A helical surface that mixes acidic and basic side chains poses an awkward chemical problem: a binder must place opposite charges close together while also covering the uncharged patches between them. Here that surface belongs to the bacterial ribosome-associated translation inhibitor RaiA, and the binder is a nanobody. All structures and binding outcomes below are computed predictions, and none comes from an experiment.

The target sequence is: MQVLIRGHETAVQPRWRDHIYDRLTKLDRFEERIVRIEFFLTTSHHHLKGIETCHITMKVPRKTVSVKKSADTMIEAIDAACKVVEREVHKLFKDIKERHRRAKETREVKQGLVTYITGGR

The starting nanobody is: EVQLVESGGGLVQPGGSLRLSCTTSTSLFRKFGMGWYRQAPGKQRELVASITSDGSTFYADSMKGRFTISRDNARNTVFLEMNNLTTEDTAVYYCNAFRYDRGGRRQRYWGQGTQVTVSS

Predicted complex (target, then binder):
């Protein structure tokens, strides 16, 4: 898995980078299945609430997942975006595992690709 | 350099139980995701169970309900409780530790392995 972390018109603060890598540690068992994950961090120079933004683009074979979250702080925006990515990764690979388990059950539930999530809670 | 030392392997009868332990040398243990892998002769190494730094667990399908992974951050130790063992569980079991460092480098460490043998 290739990891890229960028700021839009701002330097990426070390504490943001450290926090991202702590969150990415939770994706370890999927690391070989993820081609690339990119973080694009946008901050307010005016310190306006709800405009610290974390945009994650995750490339897996044949799919791209994009998540954008805004919050009062960059750490909160990173956490919110990472939670969505973690759920989507679980869904993507649950379909493979669900087929094997569903050999003992009656049917398979297909998951869709999440295209975006608005910046609410 | 992180050192991982497994213990608790051995010979057990089918239907029996074992508890594996893996102790780490690092004070950064709580930042690591931990896992148990196994390798039977002539087979590829496979994930058995993993536990994140914050305690979330994952199990391979064939181990679900029989195995339990846990961690003790105070003792820098990860455990695997294995119940209802069968001869198909015979393998060398490896402890694994993983994190990204501050530079984004992958830090992955393996123990030497502990043999688990299930036979009647």

Positions are numbered sequentially along each chain, without an antibody scheme. At the start, the binder's K31, D54, R102, R106 and R108 form salt bridges with the target's D22, K26, D18, E31 and D28, respectively. Binder residues T52, F58, F98 and Y100 supply further packing. Each candidate is made from the running best and compared with it.

The first candidate changes S to H at position 50, in CDR2, and the modelled interaction gets much weaker. The serine only grazes the target's R29, and with histidine there is no reliable pose. The ring may be too bulky for this spot.

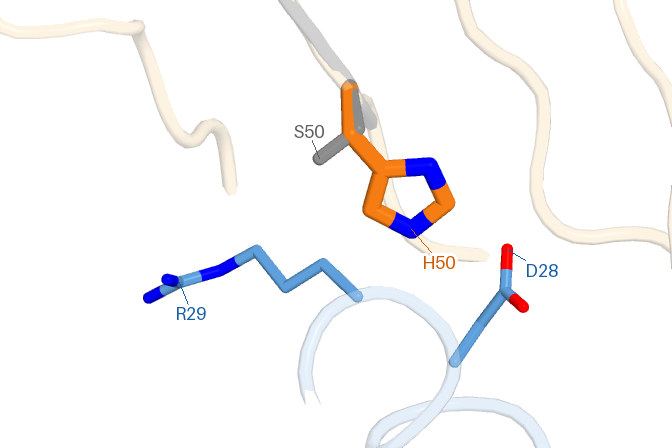
S to H at position 50, overlaid on the earlier pose near D28 and R29, with the old side chain gray, the new one orange and target residues blue. Throughout, dashed lines are the polar contacts of just the one model drawn; some don't hold up in repeat predictions, and the text doesn't count them.

Changing K to T at position 31, in CDR1, weakens the modelled interaction. The lysine pairs with the target's D22, which a short, neutral threonine cannot do, and the pose becomes uncertain. The starting design may depend on that charge pair.

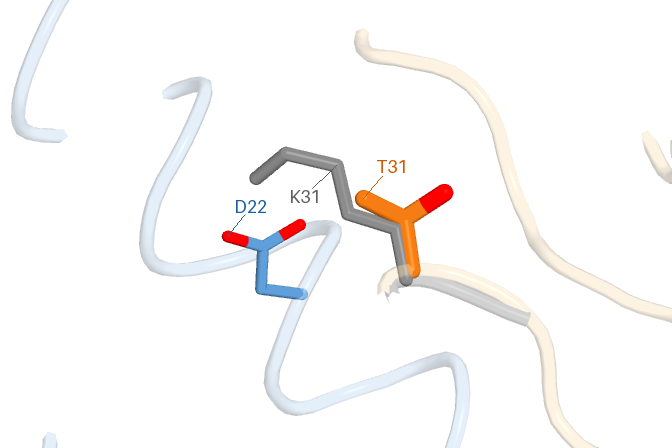
K to T at position 31, overlaid on the earlier pose beside the target's D22.

The next candidate combines T to F at position 52, S to T at position 53 and R to K at position 106. The modelled interaction gets stronger, and this becomes the running best. In CDR2, F52 covers the target's T25 as well as K26, while T53 comes just within reach of D22 and T25. In CDR3, K106 keeps the bridge to the target's E31 and adds one to D28. As the pose shifts, binder S56 and G104 gain hydrogen bonds to target K26 and Y21, while Y100 loses its backbone bond to T25 and R102 releases D18. No single substitution can be credited.

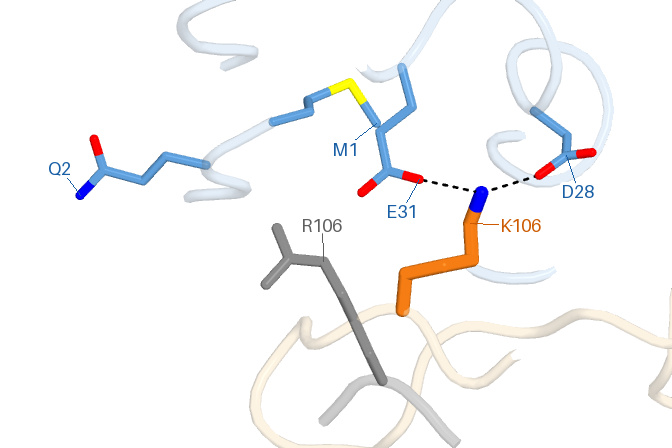
R to K at position 106, with the target's M1, Q2, D28 and E31.

With G to Y at position 103, in CDR3, the modelled interaction stays about the same. Either residue merely brushes the target's Y21, so the ring finds little to cover. The binder's Y100 gains a hydrogen bond to target E31 without evident benefit, and the running best stands.

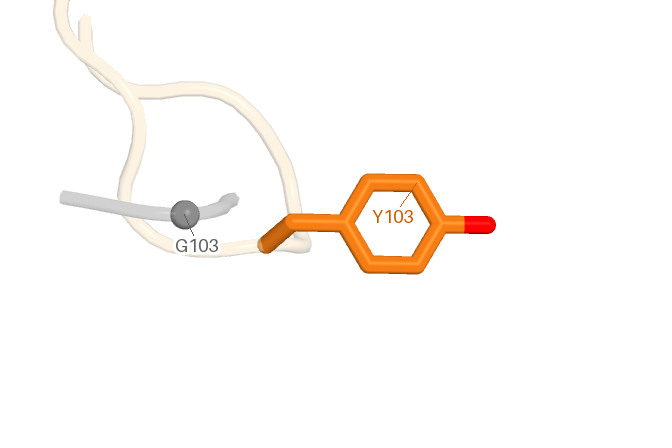
G to Y at position 103, with no target residue near enough to be drawn.

G to A at position 33, in CDR1, strengthens the modelled interaction and is carried forward. Glycine makes no consistent contact, whereas alanine's methyl group rests against the target's T25, probably filling a small gap. The binder's Y100 also settles onto T25, and R102 regains D18. Meanwhile Y100 leaves target M1, G104 loses its bond to Y21, and K31 no longer bridges to D22, so that pair appears dispensable here.

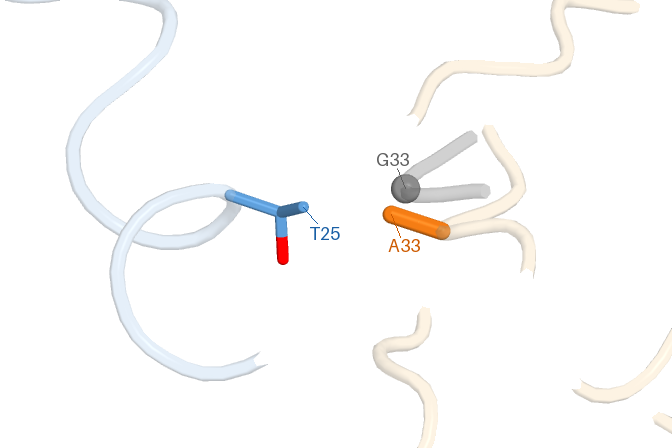
G to A at position 33, next to the target's T25.

When R goes to N at position 108, in CDR3, the modelled interaction gets weaker. Arginine bridges to the target's D28, while asparagine only skims the target's A103 in a shifted pose. This suggests that the long, positive side chain helps hold the loop in place.

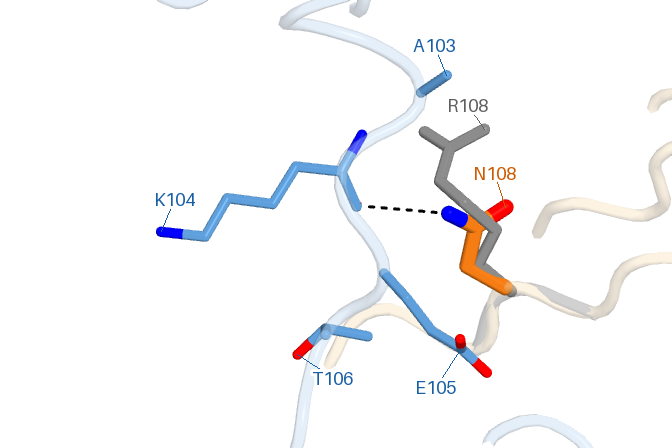
R to N at position 108, with the old binder overlaid on the new pose near target residues A103 to T106.

R to S at position 102, also in CDR3, leaves the modelled interaction essentially unchanged, and the running best stays. A salt bridge to the target's D18 gives way to faint contact with R17, D18 and Y21. Exposed charge pairs compete with water, which may explain why this one adds so little.

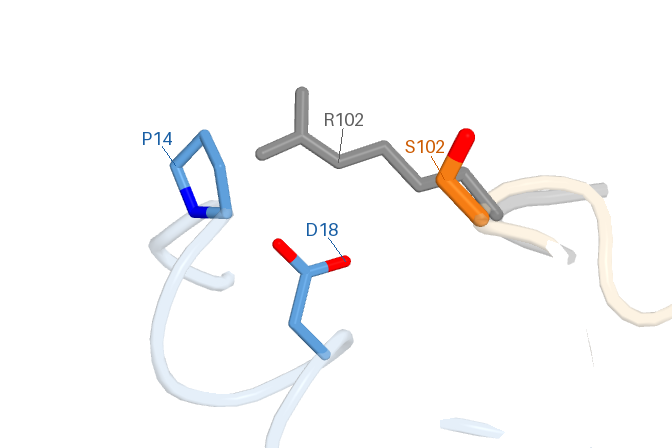
R to S at position 102, with the target's P14 and D18.

Another candidate joins F to M at position 52, F to I at position 58 and R to Y at position 102. The modelled interaction is far weaker. Previously, F52 covers the target's T25 and K26, F58 lies against R29, and R102 pairs with D18. Afterwards no dependable pose emerges, so contacts cannot show which change is responsible.

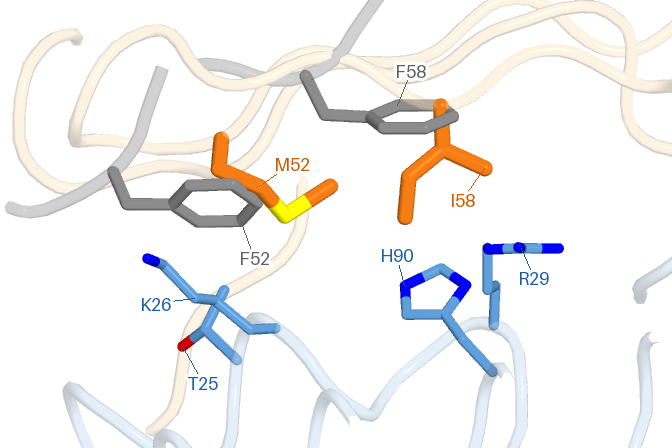
F to M at position 52 and F to I at position 58, with the target's T25, K26, R29 and H90.

Together, F to E at position 52, F to T at position 98 and K to Y at position 106 greatly weaken the modelled interaction. The nanobody adopts a different pose. E52 leaves the target's T25 and K26 for V12 and R17, bridging to the latter. T98 and Y106 both land on the target's Y21, abandoning the contacts with T25, D28 and E31. The new contacts apparently make poor replacements.

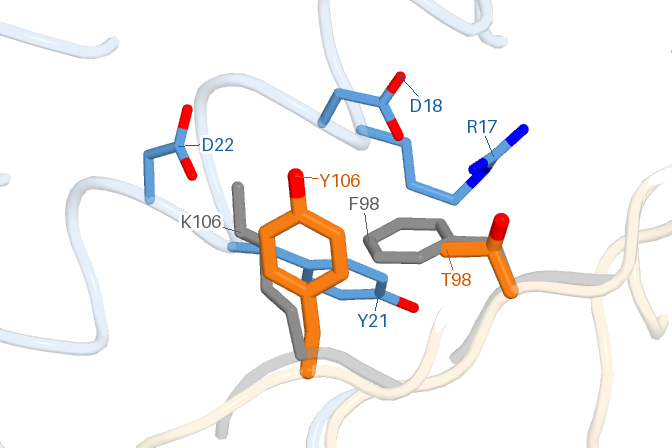
F to T at position 98 and K to Y at position 106, with the old binder overlaid on the new pose near target R17, D18, Y21 and D22.

F to N at position 52, made alone, yields a much weaker modelled interaction. Asparagine still meets the target's K26 but misses T25, and the pose shifts. Binder S56 loses its bond to K26 and Y100 slips off T25. New contacts from binder K31, D54 and Y100 to target D22, K26 and M1 do not compensate. A broad nonpolar face seems well suited to threonine's methyl group and lysine's hydrocarbon stem.

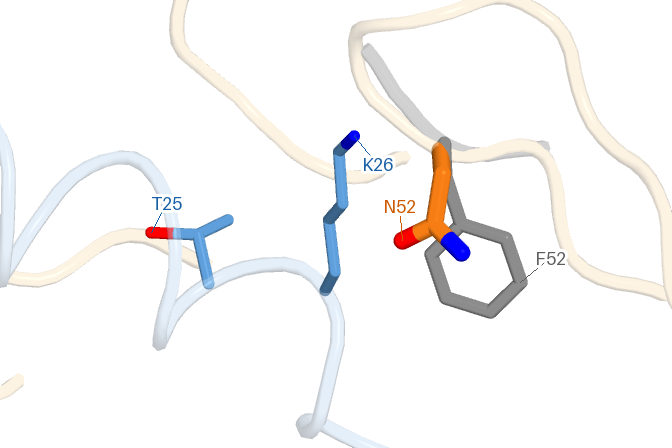
F to N at position 52, with the old binder overlaid on the new pose at the target's T25 and K26.

Within CDR3, a candidate makes Y to H at position 100, G to R at position 103 and R to Q at position 108. The modelled interaction weakens sharply. In the shifted pose, H100 keeps the target's Y21 but loses L24 and T25, R103 grazes Y21 as glycine does, and Q108 gives up D28 without finding another partner. Lost packing and lost charge may both contribute.

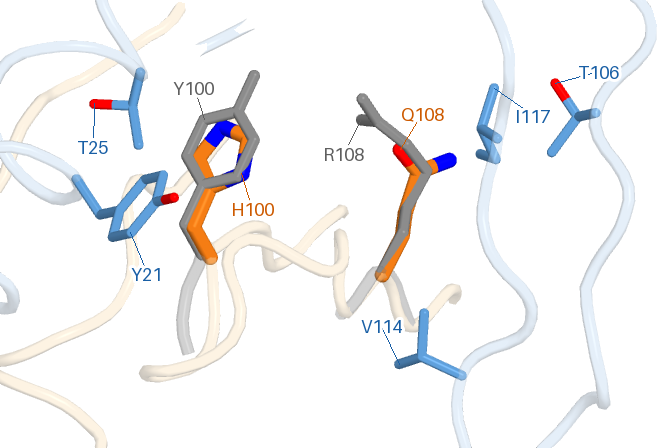
Y to H at position 100 and R to Q at position 108, with the old binder overlaid on the new pose and target Y21, T25, T106, V114 and I117 drawn.

With F to D at position 58, in CDR2, the modelled interaction grows stronger, giving a new running best. Phenylalanine simply lies against the target's R29. Aspartate keeps that contact, adds a salt bridge to it and hydrogen-bonds to the target's H90, while the backbone of binder Y59 also bonds to R29. The carboxylate probably helps by satisfying two polar partners at once.

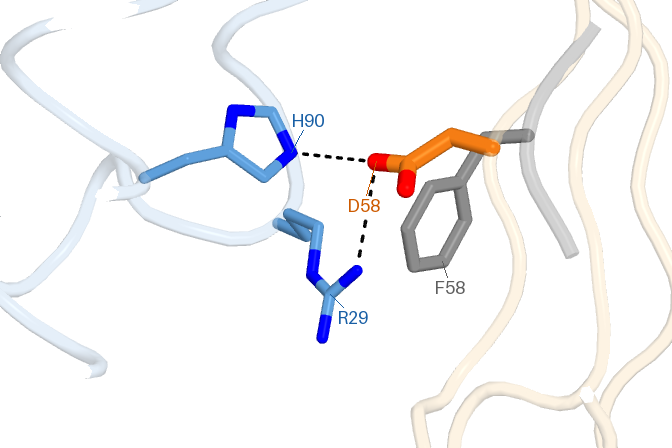
F to D at position 58, with the target's R29 and H90.

Combining D to E at position 54, F to Y at position 98 and K to L at position 106 makes the modelled interaction weaker. E54 still pairs with the target's K26 but approaches the like-charged D22. Y98 retains its packing and adds a hydrogen bond to the backbone of target T25. L106 loses the bridge to E31 and hardly reaches D28. Repulsion and the missing charge could together outweigh the new bond.

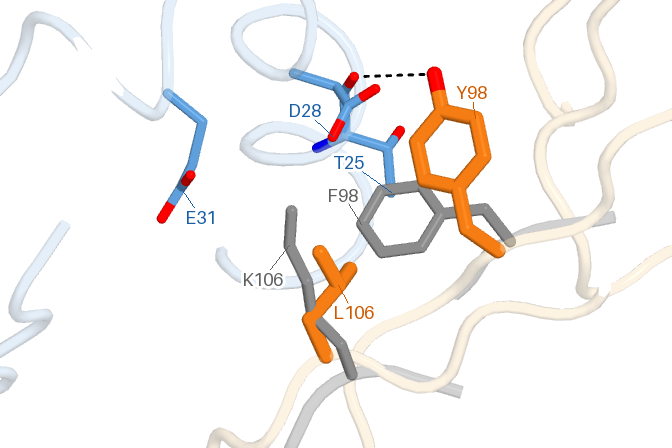
F to Y at position 98 and K to L at position 106, with the target's T25, D28 and E31.

F to L at position 98 makes no appreciable difference to the modelled interaction and is not kept. Leucine sits against the target's T25 and D28 just as phenylalanine does, suggesting that nonpolar bulk suffices without a ring.

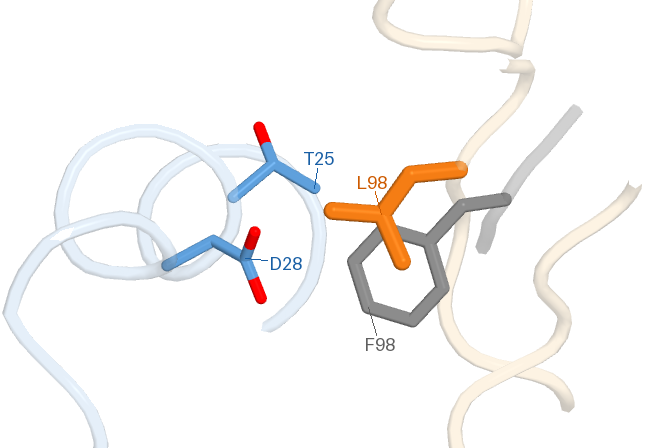
F to L at position 98, against the target's T25 and D28.

R to S at position 102 returns on the current running best, and the modelled interaction holds level. By now the arginine only brushes the target's R17, D18 and Y21, and serine brushes the first two. There is little to lose, and arginine stays.

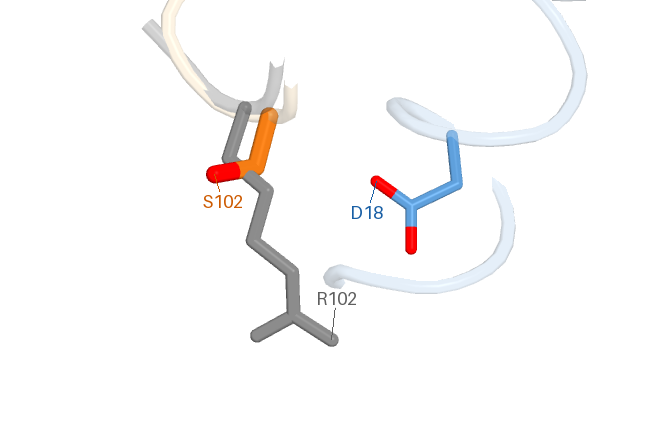
R to S at position 102, near the target's D18.

A further candidate carries D to E at position 58, F to R at position 98 and Y to F at position 100. The modelled interaction becomes much weaker. E58 retains the polar contacts with target R29 and H90 but no longer packs against R29. R98 bridges to target D28, while binder R108 switches from D28 to E31. Both R98 and F100 lose target T25, and binder T53 and Y59 lose their hydrogen bonds to D22 and R29. Uncovering T25 may matter, though the substitutions cannot be separated.

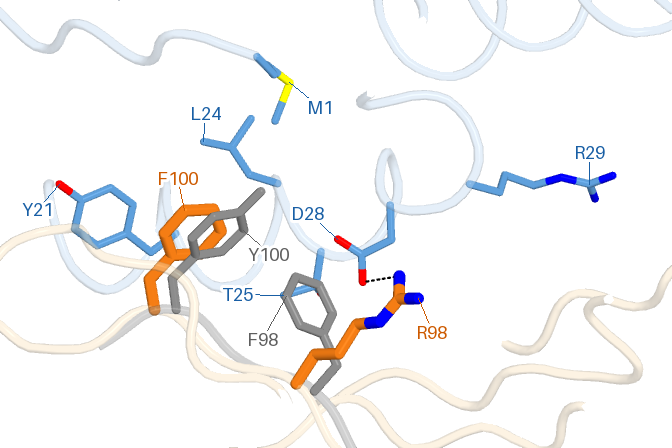
F to R at position 98 and Y to F at position 100, with the target's M1, Y21, L24, T25, D28 and R29.

The best design overall carries G to A at position 33, T to F at position 52, S to T at position 53, F to D at position 58 and R to K at position 106. Its modelled interaction is far stronger than the starting one, and its interface is predicted with confidence.

Its sequence is: EVQLVESGGGLVQPGGSLRLSCTTSTSLFRKFAMGWYRQAPGKQRELVASIFTDGSTDYADSMKGRFTISRDNARNTVFLEMNNLTTEDTAVYYCNAFRYDRGGRKQRYWGQGTQVTVSS

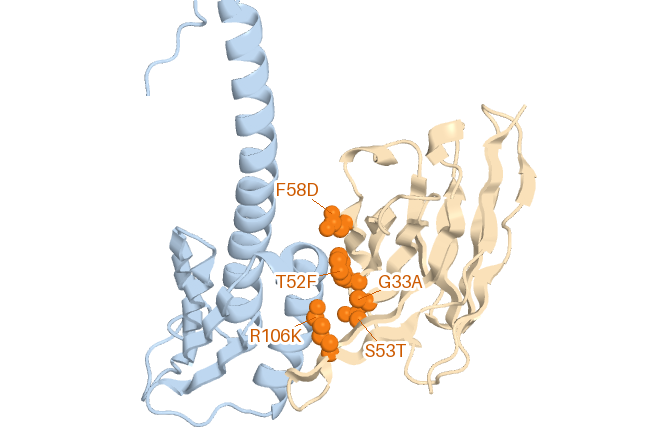
The final complex, with the target pale blue, the binder pale orange and side chains that differ from the start as orange spheres.

The predictions favor a nonpolar cover over the target's T25: alanine at binder position 33, phenylalanine at 52, phenylalanine or leucine at 98, and tyrosine at 100, which also spans target Y21 and L24. Around this cover they favor matched charges, with aspartate at 58 for the target's R29 and H90, aspartate at 54 for K26, and positive side chains at 106 and 108 for E31 and D28. Binder T53 and S56 add hydrogen bonds to target D22 and K26, while framework residues L47 and D61 meet R29 and K94. Positions 102 and 103 appear tolerant. The predictions argue against histidine at 50, a small polar residue at 52 and removing the charge at 108, and more tentatively against combinations that uncover the target's T25 or bring an acid close to its D22.